# Designing a nanobody against a Moorena DUF4351 protein

Target, a DUF4351 domain-containing protein from Moorena (possibly just one domain): MPYVTSIERLARKEGIEEGILQNSRETLLEVLQVRFEDLPRELVDKINQIESVSVLKTLHRQGITIASLKEFQGWLDQLLSVEENRKLH

Starting nanobody: QVQLQESGGGLVQAGDSLRLSCAASGRTSSIIRMGWFRQAPGKEREFVAGIFRSSGLSHYADFVKGRFTISRDNVKNTVYLQMNSLKPEDTAVYYCAAALGYGSATSPSGYDYWGQGTQVTVSS

Folding the sequences together gives this model.
Amino acid sequence: MPYVTSIERLARKEGIEEGILQNSRETLLEVLQVRFEDLPRELVDKINQIESVSVLKTLHRQGITIASLKEFQGWLDQLLSVEENRKLH
Amino acid sequence: QVQLQESGGGLVQAGDSLRLSCAASGRTSSIIRMGWFRQAPGKEREFVAGIFRSSGLSHYADFVKGRFTISRDNVKNTVYLQMNSLKPEDTAVYYCAAALGYGSATSPSGYDYWGQGTQVTVSS
């Protein structure tokens, strides 16, 4: 049982990190919905697949300033395509 | 599941204020946003105001024109609609609604759970 405390600490840290990531996704989606109302399900799914808080922060700034949801989706699709190729999913 | 209970409706005169409450219970952690809709006799249910869970951002139908304010109390799991400068055309049944997804924020079809409604009547 001695590693149970270490497992508990790791699980708590992972839980906190997952909570921050999920909140970042939700906050981005909420900004987009306020600006653009209906969000396509495909867009929601793509944002929920993002694993980087720093990428989500960049997307928040873009979501505030970009002229249209279609433009945002195009930029996002290009970004995600490049990231998928580099990570060798 | 989620249960919603509205309260605070009543009969008031034009120019008066009224505060509606909507208490949420059950699996409230699944709620992404809550909103208020209204329905006058013979009309379609229409969006009034909404508030998001994580950011607290709020948004309003154009007819609100700054007269209504949506807010929430996270400890009580309650959302409020402060209605000021009421007009006879605000007469309707007001419904609280909760959404678990990111469908339309301003259409009834984007909301998964509904309260029973509370009557607001504004006389001249």

The site is an acidic stretch of the target, running from a helix (Asn23 to Val34) through a loop (Glu37 to Pro40) to Val44 in the next helix. Numbering is sequential along each chain and follows no antibody scheme. Every structure, and every gain, loss or tie, is a computed estimate rather than a measurement.

Edits are made in the nanobody's binding loops, CDR1 to CDR3. Each variant is compared with the working design, the best so far. Initially this is the starting nanobody, which cannot be placed reliably on the target.

## 1. S54Y+Y102F+S104Q

These edits enlarge Ser54 in CDR2 and Ser104 in CDR3, and remove the hydroxyl of Tyr102 in CDR3. None has known contacts yet. In the predictions, the combination seems to diminish affinity. Its placement remains uncertain, so no contact explains the loss, and it is dropped.

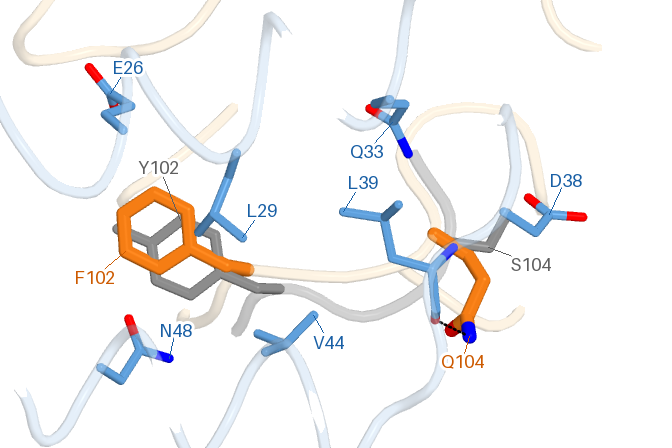
Y102F and S104Q near target Leu29, Gln33, Asp38 and Leu39, with old side chains gray, new ones orange and target residues blue. These views use one predicted model apiece and draw its polar contacts as dashes; the text counts only contacts that most of the models share.

## 2. Y102K

The aromatic Tyr102 becomes a flexible, positive lysine. With Y102K in place, the binder is predicted to underperform the working design. No dependable pose emerges, suggesting that positive charge here is not enough to engage an acidic site.

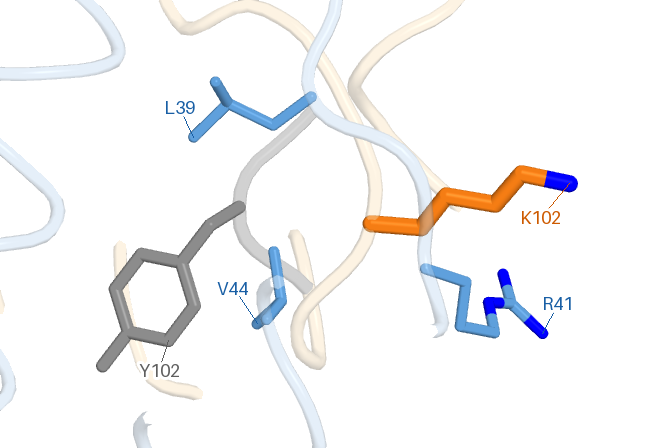
Y102K with target Leu39, Arg41 and Val44.

## 3. L57A

Leu57 in CDR2, with no established partner, is trimmed to alanine. The variant's computed binding roughly parallels that of the working design. With neither securely docked, the tie says little about this position, and leucine stays.

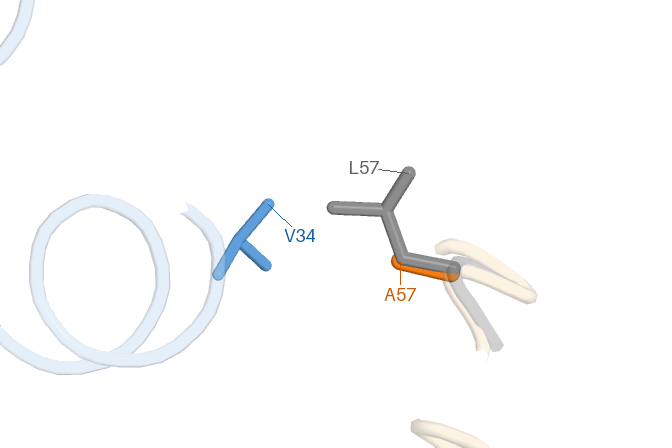
L57A with target Val34.

## 4. S54R+T106S

Ser54 becomes a positive arginine, and Thr106 in CDR3 loses a methyl group. Carrying both edits, the binder about matches the working design in predicted binding. There is still no trustworthy interface to interpret, and neither edit is adopted.

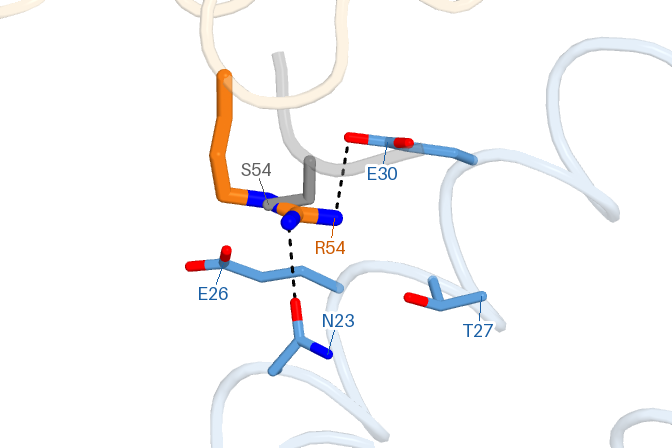
S54R with target Asn23, Glu26, Thr27 and Glu30.

## 5. S104M

Small, polar Ser104 becomes a long, nonpolar methionine. The predicted result for S104M is a large improvement. A well-defined complex appears, with Met104 lying against target Asp38 and Leu39. Its flexible side chain probably anchors CDR3 by covering nonpolar surface on the target loop. This variant becomes the working design.

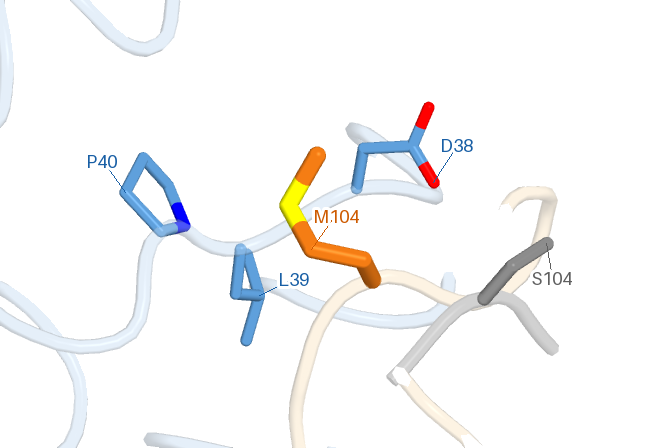
S104M with target Asp38, Leu39 and Pro40.

## 6. Y102R

Tyr102, which now rests against target Glu26, Leu29, Glu30 and Gln33, becomes arginine. Y102R seems to diminish modelled affinity sharply. The defined pose disappears and the edit is rejected. As with lysine, charge is apparently a poor substitute for a ring lying along the helix.

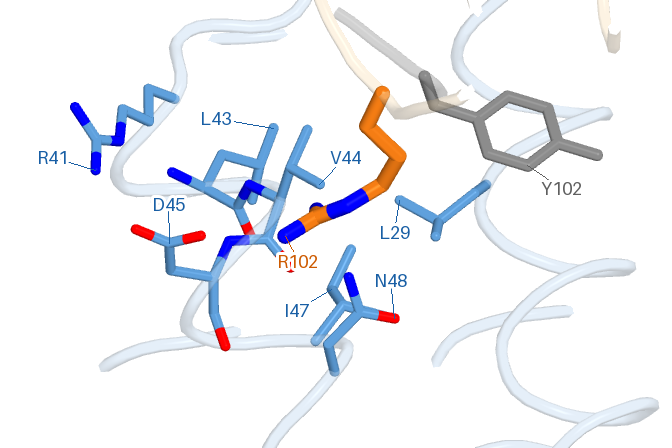
Y102R with target Leu29, Arg41, Val44 and Asn48.

## 7. L57W+T106F+S107H

Three binder residues acquire rings. Leu57 contacts target Val34, while Thr106 lies against Glu37 and Asp38 and hydrogen-bonds to Asp38 through side chain and backbone. Ser107 in CDR3 only grazes Asp38. With these edits, the binder is predicted to fall far below the working design. Docking becomes uncertain. Crowding or the loss of threonine's hydroxyl could be responsible, but the effects cannot be separated.

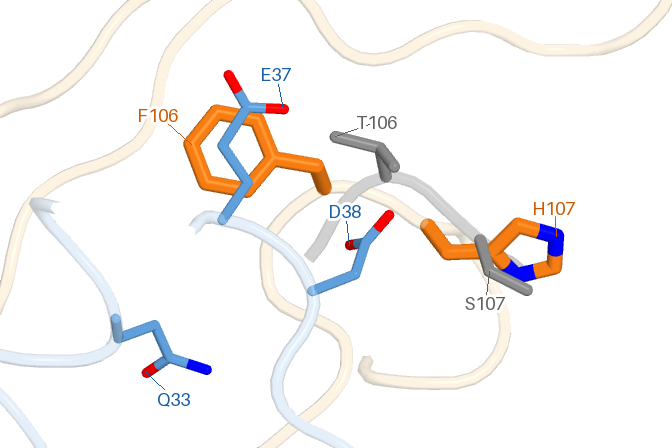
T106F and S107H with target Gln33, Glu37 and Asp38.

## 8. S55E

Ser55 in CDR2, lightly touching target Glu30, becomes a negative glutamate. The S55E variant's computed binding surpasses that of the working design. Glu55 finds no lasting partner, and binder Tyr102 loses contact with target Glu26, so the contacts do not explain the gain. The edit is carried forward.

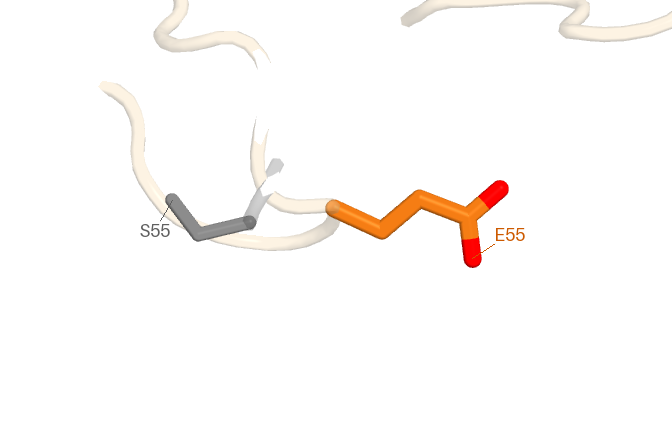
S55E, with no target residue close enough to be drawn.

## 9. G103T

Gly103 in CDR3 uses its backbone to hydrogen-bond with target Gln33 and the backbone of Leu39. The edit gives it a branched side chain. Carrying G103T, the binder falls far short of the working design in predicted binding. It no longer docks convincingly, so glycine stays. Such a close backbone approach probably leaves little room for a side chain, or needs a conformation that glycine adopts most easily.

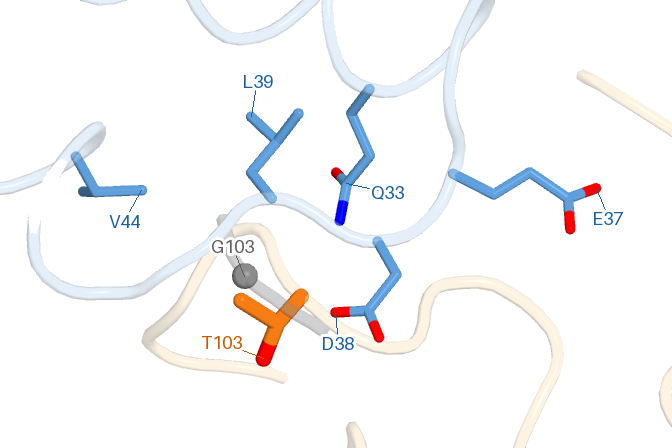
G103T with target Gln33, Asp38 and Leu39.

## 10. M104V

Met104, against target Asp38 and Leu39, becomes the shorter, branched valine. The computed verdict on M104V is a major setback. The complex loses definition and methionine is retained. Since neither serine nor valine supports a clear pose, reach probably matters along with nonpolar character.

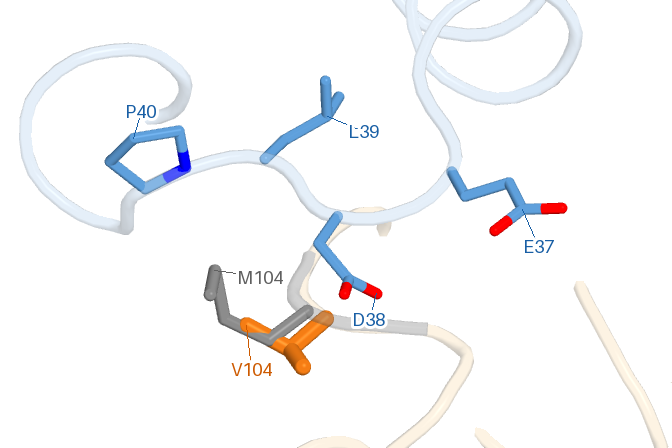
M104V with target Glu37, Asp38, Leu39 and Pro40.

## 11. G103S+T106F+S107G

These edits replace Gly103, bonded to target Gln33 and Leu39, together with Thr106, bonded to Asp38, and Ser107, which brushes Asp38. The combination seems to cut predicted affinity severely. No reliable placement survives, and it is discarded. Disruption of the hydrogen bonds to the target loop is plausible, though no single edit can be blamed.

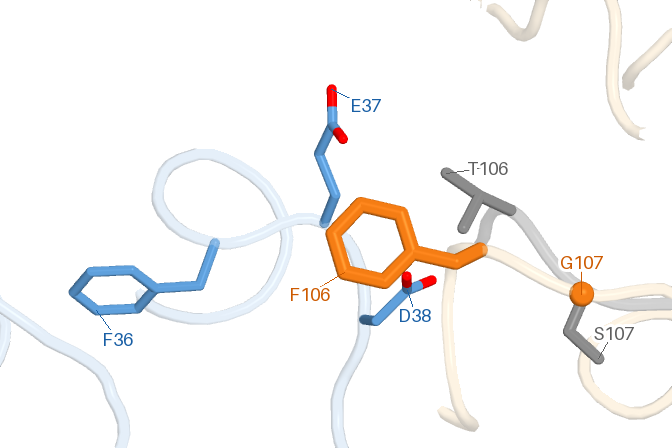
T106F and S107G with target Phe36, Glu37 and Asp38.

## 12. L57I+Y102W+G103L

Leu57, now just skimming target Val34, becomes isoleucine. Tyr102, against Leu29, Glu30 and Gln33, grows to tryptophan, and the backbone-bonded Gly103 becomes leucine. With these in place, the binder is expected to underperform the working design by a wide margin. Its pose is unresolved. Losing glycine may be sufficient cause, so tryptophan cannot be judged separately.

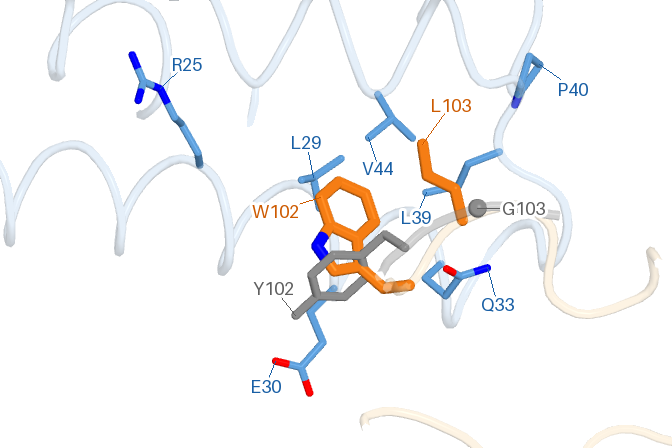
Y102W and G103L with target Leu29, Glu30, Gln33 and Leu39.

## 13. F52I+Y102F

Phe52 in CDR2, against target Gln33 and Val34, becomes isoleucine. Tyr102, against Leu29, Glu30 and Gln33, loses its hydroxyl. The variant's modelled binding exceeds that of the working design. Ile52 keeps the same partners, while Phe102 keeps its own and regains Glu26. These nonpolar side chains may fit the helix more snugly, though either edit could supply the gain. Both are kept.

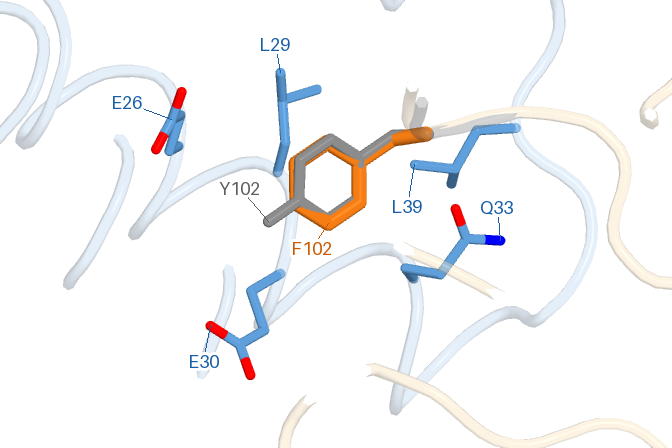
Y102F with target Glu26, Leu29, Glu30 and Gln33.

## 14. S29D+S54R+E55S

Ser29 in CDR1 becomes aspartate and Glu55 reverts to serine; neither holds a target contact beforehand. Ser54, hydrogen-bonded to target Glu30, becomes arginine. This binder outperforms the working design in predicted binding, and all three edits go forward.

Arg54 forms salt bridges with target Glu26 and Glu30 and hydrogen bonds with Asn23 and Thr27. Ser55 bonds to Glu30, while Asp29 stays unengaged. Binder Ile52 also picks up Glu30, and Phe102 reaches Val44. Arginine's long, positive side chain suits this acidic helix, but its contribution is not isolated. S54R brought no gain alongside T106S in variant 4, perhaps because CDR3 was not yet anchored.

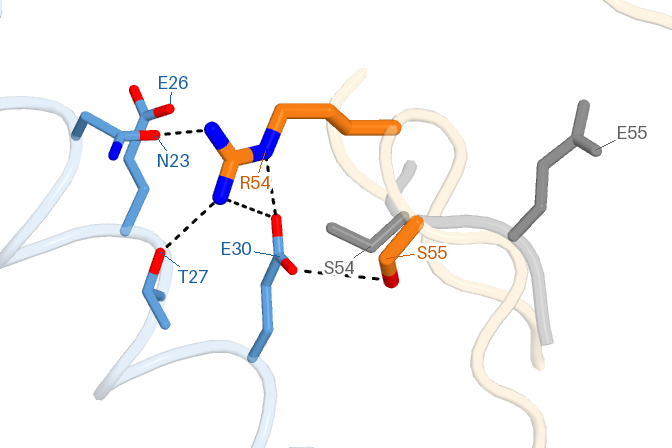
S54R and E55S with target Asn23, Glu26, Thr27 and Glu30.

## 15. I52K+G103R

Positive side chains replace Ile52, which contacts target Glu30, Gln33 and Val34, and Gly103, bonded to Gln33 and Leu39. The prediction for this pair is a severe setback. The model no longer settles on a pose, and both are rejected. Burying long, charged groups at close-fitting positions probably costs more than nearby acids repay.

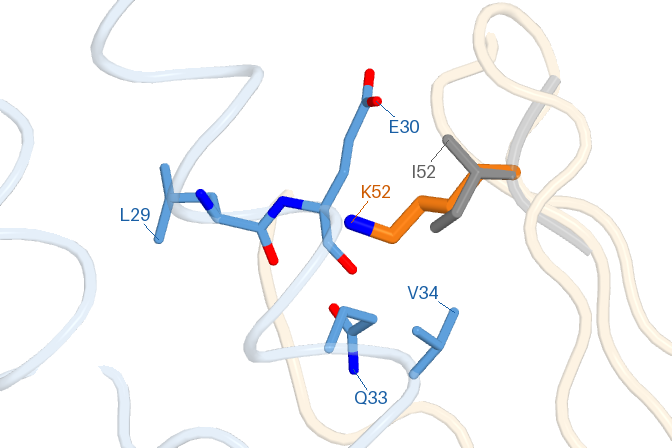
I52K with target Leu29, Glu30, Gln33 and Val34.

## 16. S55T+F102L+G103A

Ser55, bonded to target Glu30, and the backbone-bonded Gly103 each gain a methyl group. Phe102, against Leu29, Glu30, Gln33 and Val44, becomes leucine. Together the edits seem to weaken computed affinity greatly. The interface becomes indeterminate and the variant is dropped. Even alanine may be too large at 103, although losing the ring could also matter.

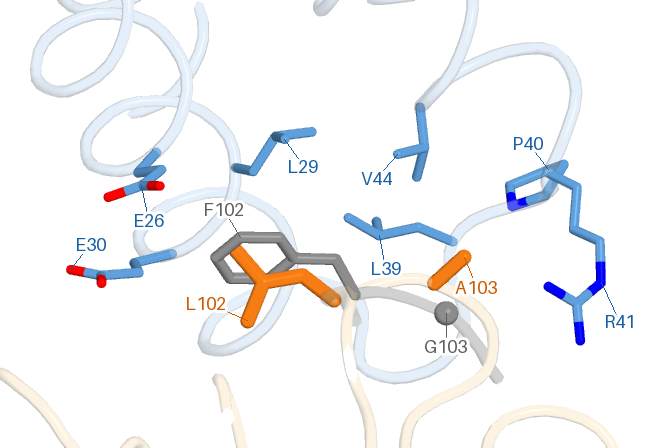
F102L and G103A with target Leu29, Glu30, Leu39 and Val44.

## 17. F102V+G103A+A105V

Phe102 on the target helix shrinks to valine, and Gly103 beside Gln33 and Leu39 becomes alanine. Ala105 in CDR3 becomes valine; it lies against target Glu37, and its backbone bonds to Asp38 and the Glu37 backbone. So edited, the binder is predicted to trail the working design considerably. No clear complex forms. The edits may both hollow out the helix contact and crowd the paired backbones.

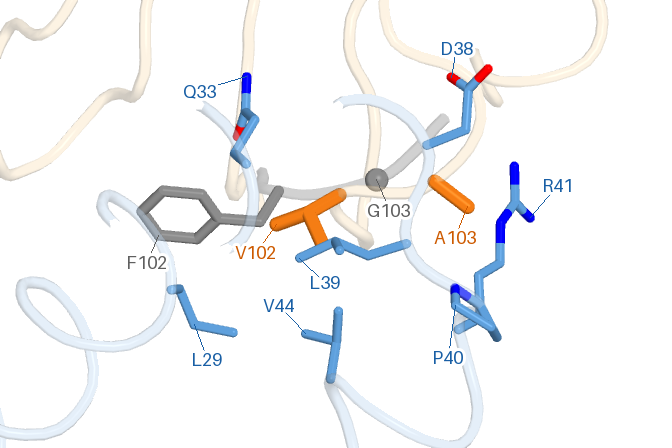
F102V and G103A with target Leu29, Gln33, Leu39 and Val44.

## 18. H59L+F102Q+S107I

His59 in CDR2, which contacts target Val34 and Glu37 and hydrogen-bonds to the latter, becomes leucine. Phe102, between Leu29 and Val44, becomes polar glutamine, and Ser107, at the edge of Asp38, becomes isoleucine. The variant's predicted binding is far poorer than the working design's. Its placement is unreliable, possibly because it gives up both a hydrogen bond and aromatic packing. It is not adopted.

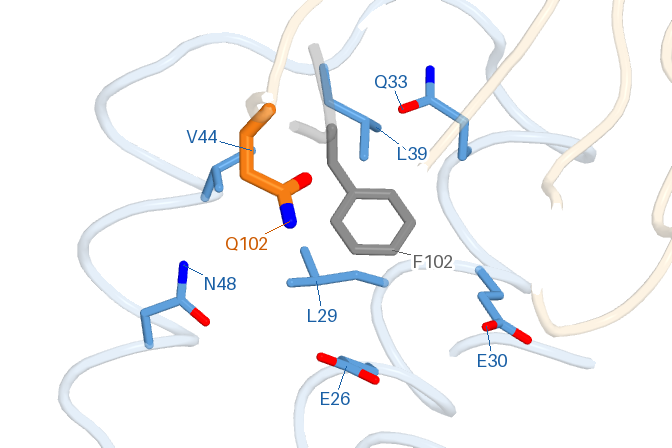
F102Q with target Glu26, Leu29, Gln33 and Val44.

## The final design

Variant 14 is the best overall. It carries S29D+F52I+S54R+Y102F+S104M, has a confidently modelled interface, and is predicted to bind far better than the starting nanobody.

Final sequence: QVQLQESGGGLVQAGDSLRLSCAASGRTDSIIRMGWFRQAPGKEREFVAGIIRRSGLSHYADFVKGRFTISRDNVKNTVYLQMNSLKPEDTAVYYCAAALGFGMATSPSGYDYWGQGTQVTVSS

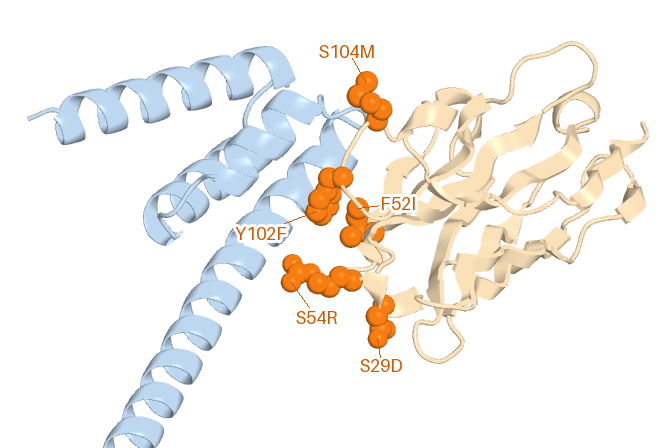
The final complex, with the target pale blue, the binder pale orange and side chains that differ from the start as orange spheres.

## What this target wants

At the target loop, the predictions favor a CDR3 that approaches closely enough for backbone hydrogen bonds. Binder position 104 calls for a long, nonpolar methionine against Asp38 and Leu39, and position 103 for glycine. Ala105 and Thr106 supply small side chains and further bonds to Glu37 and Asp38, although neither was edited alone.

Along the target helix, they favor an aromatic ring at binder position 102, with Phe102 reaching Leu29 and Val44, and nonpolar Ile52 and Leu57 over Val34. Polar partners complete the modelled interface: binder Arg54 for target Glu26 and Glu30, Ser55 for Glu30, His59 for Glu37, and Arg33 in CDR1 for target Gln33.

The predictions argue against any side chain at 103, a short one at 104 or a positive one at 102, and less directly against bulk at 105 to 107. Although the site is acidic, added positive charge appears useful only where it can reach the helix glutamates without displacing close packing.